# Reading a Nanobody Interface, One Variant at a Time

The target is 2-C-methyl-D-erythritol 4-phosphate cytidylyltransferase from Actinomycetes, an enzyme of the MEP route to isoprenoid precursors. The binder is a nanobody whose CDR loops, mainly CDR2 and CDR3, meet the target. Everything here, structures and outcomes alike, is computed by a structure prediction model; no binding was measured.

Target sequence: MSSQSEPCAVLTAAGSGSRLGCECPKALVELSGRPLVWWAARGLRAGGVGSIVVTAPASSIEEFRRALADIDDLGVVAGSDHSRQESVALGLAALGERNAAAIVLVHDAARPLTPSQVTARVIDAVRGGAGAVIPVLPVTDTLKTVGPSGAVTGTPRRSNTVAVQTPQGFRWELLMRAHEAGASLGAKEATSATDDAGLVEAIGAAVQTVAGDERSLKVTRPLDLALAQLLAAEEMSASSASARSRGEGSDRLRAP

Starting nanobody: QVQLVESGGGVVQTGDSLMLSCTVSGHTSSIYLMGWFRQTPRKQREFVAAILWSTSYAIYGNSVKGRFTVSRDNAKNMVYLRMNSLKPEDTAVYFCAVLRNPEYSPSSSDGYAYWGQGTQVTVSS

Residues are numbered sequentially along each chain, so nanobody numbers may differ from antibody schemes.

## The site and the starting contacts

The modelled site is mostly helical, with small alanines (Ala89, Ala93, Ala183) beside charged residues (Arg65, Glu86, Glu180). A strand with Val77 and Ala78 runs along one side, and Glu97 sits in a loop.

In the starting design, the binder's Tyr32 (CDR1) hydrogen-bonds to the backbone of Leu90 and touches Ala93. In CDR2, Leu52 also meets Ala93, Tyr57 covers Ala89 and Ala183, and Ile59 rests on Glu86 and Leu90. In CDR3, Pro102 contacts Val77 and shares a backbone hydrogen bond with Ala78, while Glu103 touches Ile61 and forms a salt bridge with Arg65.

Each variant below is compared with the best design so far. Substitutions made together share the outcome.

## Tyr57 in CDR2 and the tip of CDR3

Q: What do Tyr57→His in CDR2 and Pro102→Val with Tyr104→Phe in CDR3 do together?

A: The variant ranks far lower, so the starting design stays. Tyr57 and Pro102 both hold contacts there, while Tyr104 only grazes Ala78. The model finds no dependable placement for the variant, so its new contacts can't be read. One possible reason is that the smaller, more polar His covers the alanines less well.

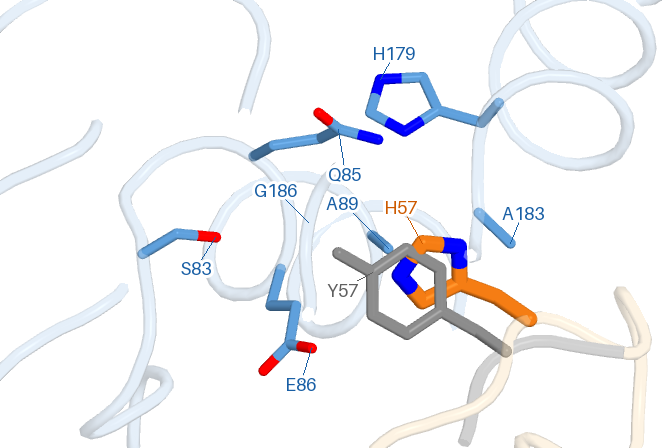
Tyr57→His, with the old side chain in gray, the new one in orange and target residues, including Ala89 and Ala183, in blue. Throughout, dashed lines are the polar contacts of just the one model drawn; the description keeps to bonds found in a majority of the models.

Q: Does Arg suit position 57 better, alongside Pro102→Ala and Ser105→Met in CDR3?

A: This one also scores far below the starting design, which is kept. Again the predicted placement is unreliable. Arg brings a charge to a spot where Tyr met two alanines, which may be a poor match, but the three substitutions can't be separated.

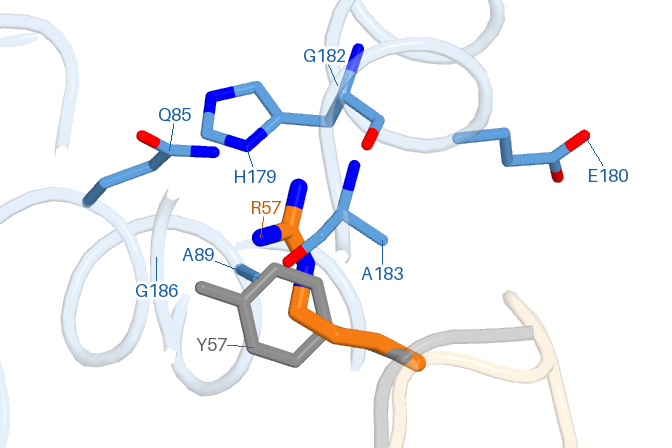
Tyr57→Arg, laid onto the earlier design's pose, near the target's Ala89, Glu180 and Ala183.

## Ile59, Pro102 and Ser105

Q: How does a subtle swap, Ile59→Leu in CDR2, fare with Ser105→Glu in CDR3?

A: The pair is expected to hurt binding, and the starting design stands. Leu59 still touches Glu86 but loses Leu90. Ser105 made only marginal contact with Ala58 and Ala78; Glu105 puts a negative charge near the target's Asp81, and that repulsion may contribute.

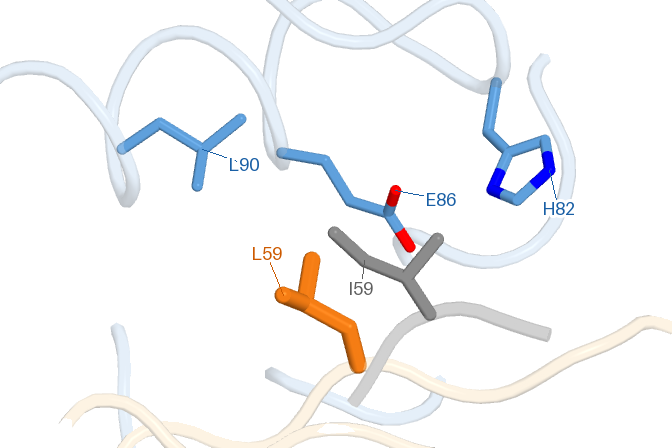
Ile59→Leu beside the target's His82, Glu86 and Leu90.

Q: Can CDR3 take Pro102→Val and Ser105→Met?

A: It is predicted to bind much worse, so nothing is carried forward. Yet Val102 keeps both the Val77 contact and the backbone hydrogen bond to Ala78. Met105 now lies against Asp81, a nonpolar side chain beside a charged one, and the binder's Glu103 comes near the target's Glu62 while touching Arg65. These shifts look unfavorable, but don't fully explain so large a drop.

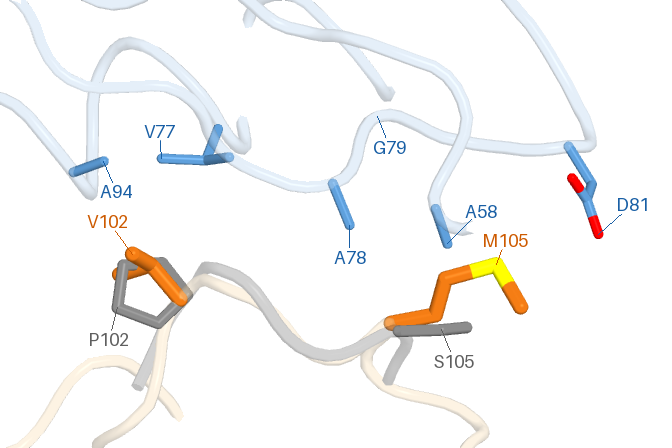
Pro102→Val and Ser105→Met near the target's Val77, Ala78 and Asp81.

Q: What if both loops and CDR1 change: Leu33→Phe, Leu52→Tyr, Tyr57→Arg and Ser105→Asp?

A: The variant ranks far below the starting design, which remains the reference. Leu52 and Tyr57 supplied contacts with the alanines, whereas Leu33 and Ser105 did little. No trustworthy pose emerges. Bulkier aromatic rings and new charges may fit this small-residue surface poorly, though no single change can be blamed.

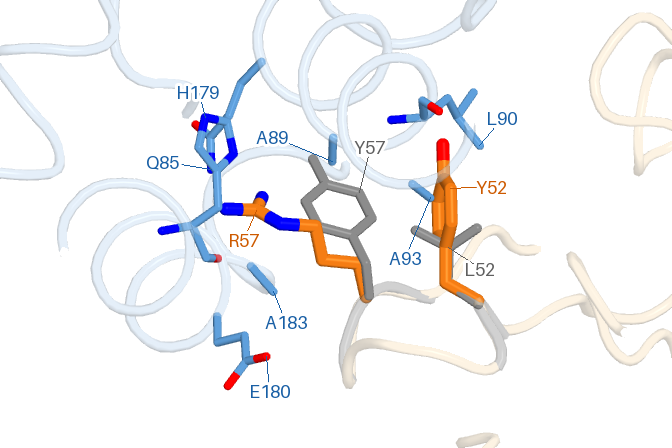
Leu52→Tyr and Tyr57→Arg, laid onto the earlier design's pose, near the target's Ala89, Ala93 and Ala183.

## Ser54 and Ser107 at the edge

Q: Neither Ser54 (CDR2) nor Ser107 (CDR3) has a steady contact with the target. What do Ser54→Arg and Ser107→Glu do?

A: The variant scores far above the starting design and becomes the best design so far. Arg54 forms a salt bridge with the target's Glu97, a pairing of opposite charges that probably helps. Glu107 gives a mixed picture: it hydrogen-bonds to His82 but sits near the negative Glu86.

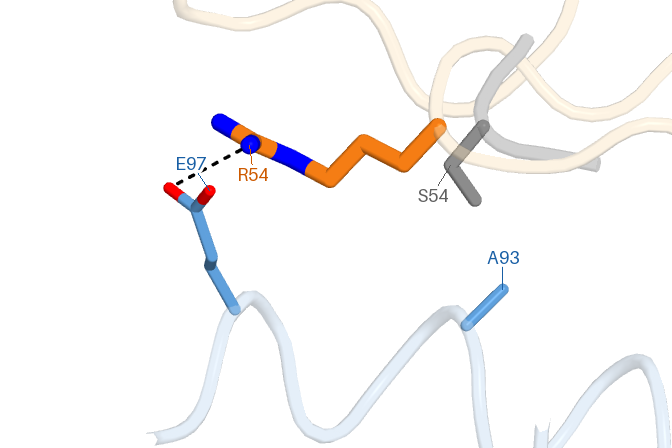
Ser54→Arg beside the target's Ala93 and Glu97.

## Arg54, Tyr57 and their neighbors

Q: With Arg54 in place, how do Arg54→Lys, Thr55→Asn, Pro102→Asp and Glu103→Pro perform together?

A: They rank far lower, and the Arg54 design is retained. Lys keeps the positive charge, but Glu103→Pro removes the acid that pairs with Arg65, and Asp102 replaces a nonpolar residue that touched Val77 and Ala94. Either change could hurt; the model offers no reliable pose to settle it.

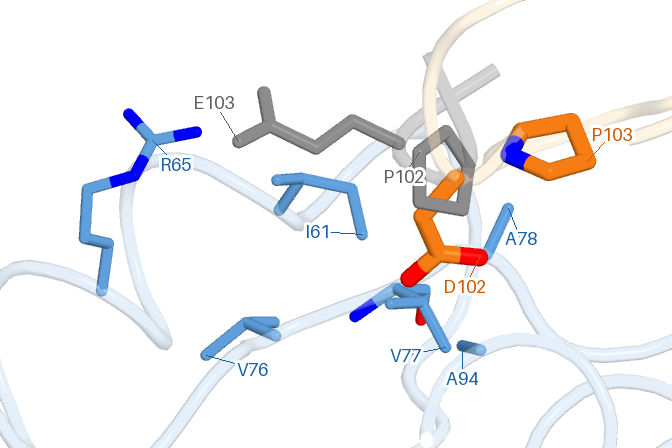
Pro102→Asp and Glu103→Pro, laid onto the earlier design's pose, near the target's Arg65, Val77 and Ala78.

Q: Do Tyr57→His and Ile59→Tyr, both in CDR2, work as a pair?

A: They are expected to hurt badly, so the best design so far is unchanged. In it, Tyr57 hydrogen-bonds to Glu86 and covers Ala89 and Ala183, and Ile59 also touches Glu86. The variant's placement is too uncertain to show what replaces those contacts, and the contacts give no firmer reason.

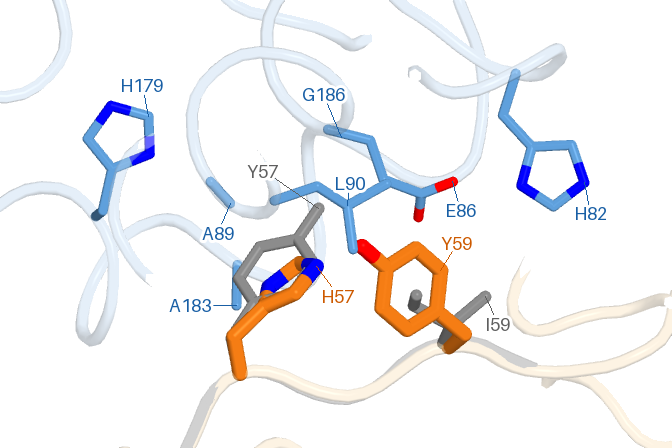
Tyr57→His and Ile59→Tyr, laid onto the earlier design's pose, near the target's Glu86, Ala89 and Leu90.

Q: What follows from Arg54→His and Tyr57→Leu in CDR2, plus Tyr104→Met and Ser105→Phe in CDR3?

A: A far lower rank follows, and the substitutions are dropped. Leu57 has no polar group to replace the hydrogen bond to Glu86, and His54 is a less dependable positive partner for Glu97 than Arg. Both are plausible costs, but the pose is not dependable.

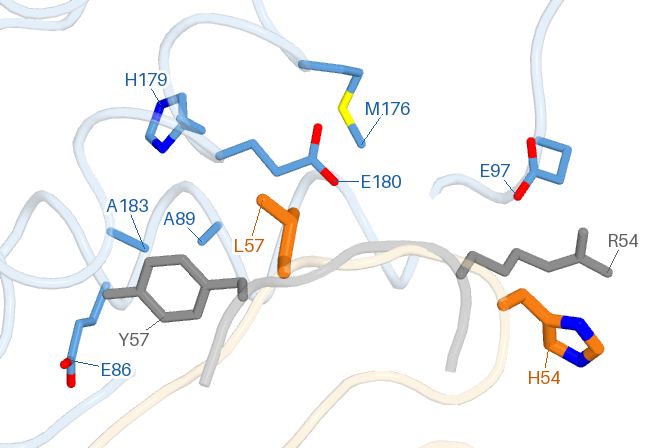
Arg54→His and Tyr57→Leu near the target's Glu86, Ala89 and Glu97.

Q: Does CDR2 tolerate Thr55→Asn with Tyr57→Ala?

A: The variant is predicted to bind far worse, and the best design so far holds. Thr55 only brushes Met176, while Tyr57 has the larger share of contacts. Ala57 loses both the ring and the hydroxyl, a likely problem, although no confident structure confirms it.

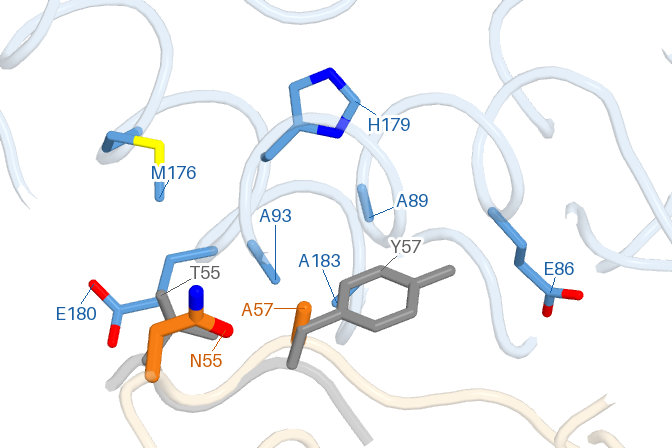
Thr55→Asn and Tyr57→Ala near the target's Glu86, Ala89, Met176 and Ala183.

## Charge pairs, and the aromatic and nonpolar core

Q: What happens when both charged partners turn neutral, through Arg54→Asn in CDR2 and Glu103→Gln in CDR3?

A: The variant scores far below the best design so far, which is kept. Asn54 hardly reaches Glu97, and that salt bridge is gone. Gln103 still touches Ile61 and hydrogen-bonds to Arg65, so the loss at position 54 looks like the more likely cost, though the two were changed together.

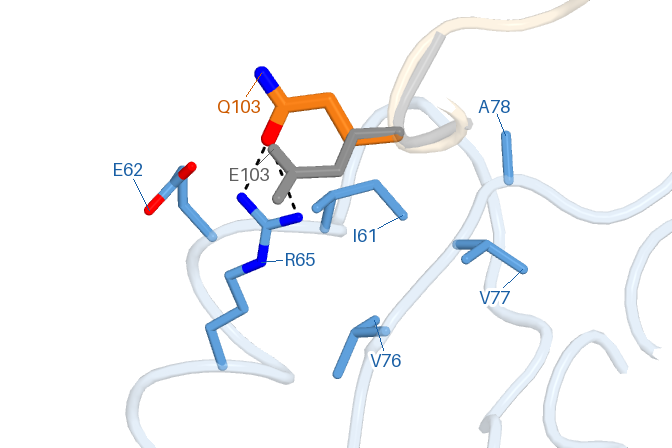
Glu103→Gln near the target's Ile61, Arg65 and Val77.

Q: Can the core take Tyr32→Trp (CDR1), Leu52→Phe and Tyr57→Asp (CDR2), with Glu107→Ser in CDR3?

A: It ranks far lower, and none of the four is adopted. Tyr32, Leu52 and Tyr57 all hold contacts in the best design so far, and the variant has no reliable pose. Asp57 would put a negative charge where Tyr met Glu86, a likely source of repulsion, but the blame stays shared.

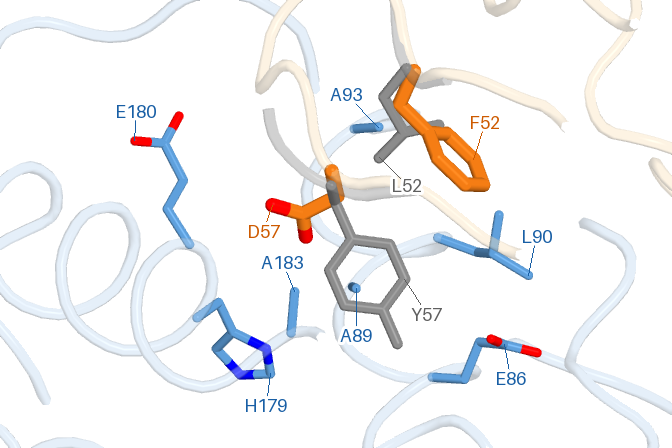
Leu52→Phe and Tyr57→Asp, laid onto the earlier design's pose, near the target's Glu86, Ala89 and Ala93.

## Positions 55 and 56, facing Met176 and Glu180

Q: How do Met34→Leu (CDR1), Thr55→Ile (CDR2) and Glu107→Ser (CDR3) fare?

A: The variant is expected to help and becomes the best design so far. Ile55 now covers Ala89 and Met176, a sensible nonpolar match, and Leu52 gains Ala89 and Leu90. Ser107 gives up the hydrogen bond to His82 but also the negative charge near Glu86. Position 34 has no steady target contact before or after.

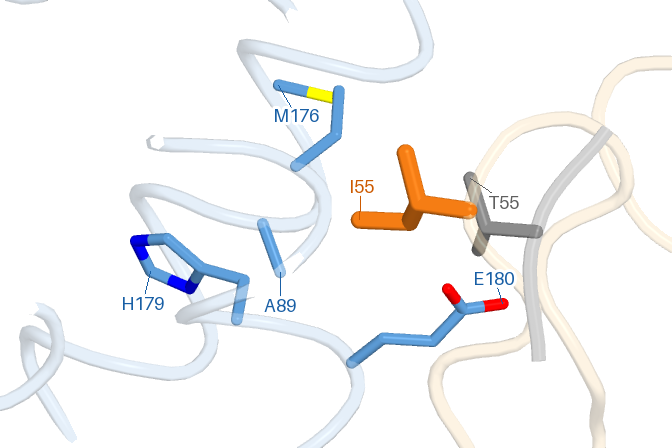
Thr55→Ile near the target's Ala89, Met176 and Glu180.

Q: What do Leu52→Thr, Ser56→Asp and Tyr57→His in CDR2 do with Ser105→Gly in CDR3?

A: They score far below the best design so far, which stays in place. Leu52 and Tyr57 both touch Ala89, and Ser56 touches Glu180. Asp56 would set negative against negative there, a possible cost, but without a dependable pose the damage can't be assigned.

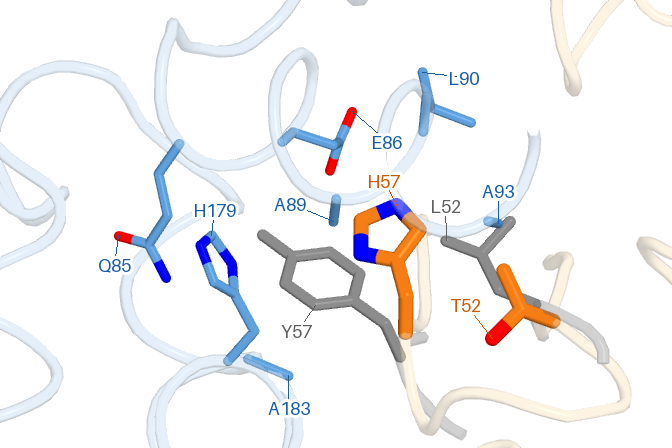
Leu52→Thr and Tyr57→His, laid onto the earlier design's pose, near the target's Ala89, Ala93 and Ala183.

Q: And Ile55→Met with Ser56→Lys in CDR2, plus Arg100→Leu and Glu103→Gln in CDR3?

A: This variant ranks higher and is carried forward. Met55 keeps Ala89 and Met176 and adds Leu92 and Glu180. Lys56 lies against Glu180, where its positive charge probably suits, and its backbone hydrogen-bonds to the same residue. Gln103 swaps the salt bridge with Arg65 for a hydrogen bond and loses Ile61. Position 100 has no steady contact either way.

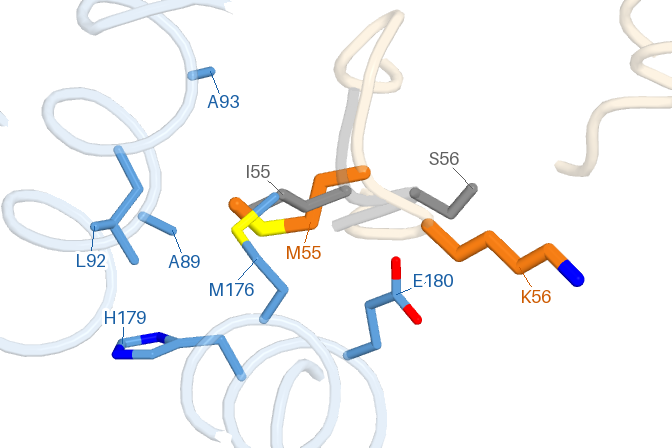
Ile55→Met and Ser56→Lys near the target's Ala89, Leu92, Met176 and Glu180.

## The final design

That last variant is the overall best, predicted to bind far better than the starting design, with a confidently modelled interface.

Final nanobody: QVQLVESGGGVVQTGDSLMLSCTVSGHTSSIYLLGWFRQTPRKQREFVAAILWRMKYAIYGNSVKGRFTVSRDNAKNMVYLRMNSLKPEDTAVYFCAVLLNPQYSPSSSDGYAYWGQGTQVTVSS

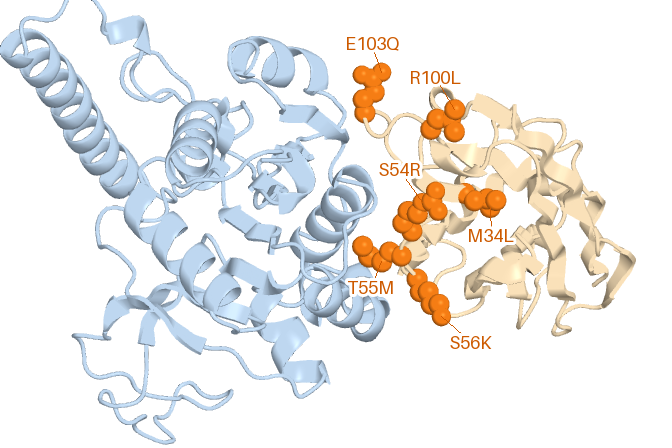
The whole final complex, with the target in pale blue, the binder in pale orange and side chains that differ from the start as orange spheres.

## What this target wants from a binder

The predictions favor a CDR2 that is nonpolar over the alanines and positive near the acids. Tyr57 is central: His, Arg, Leu, Ala and Asp all appear only in variants that rank far lower, though never alone. Leu52 and Ile59 also look best kept, with the same caveat. Position 55 favors a nonpolar side chain, Ile or Met, for Ala89 and Met176.

Arg at 54 suits Glu97; sets with Lys, His or Asn there all rank far lower. Lys at 56 suits Glu180, while Asp there appears only in a losing set.

In CDR3, Pro102 is worth keeping, since every set that replaces it drops sharply, even when Val preserves its contacts. Position 103 needs a partner for Arg65, and either Glu or Gln can serve. Ser105 is best left small and uncharged, although Gly also sits in a losing set. Glu107 is dispensable.

Above all, the predictions advise against adding negative charge near Glu86, Glu180 or Asp81, and against disturbing several core contacts at once.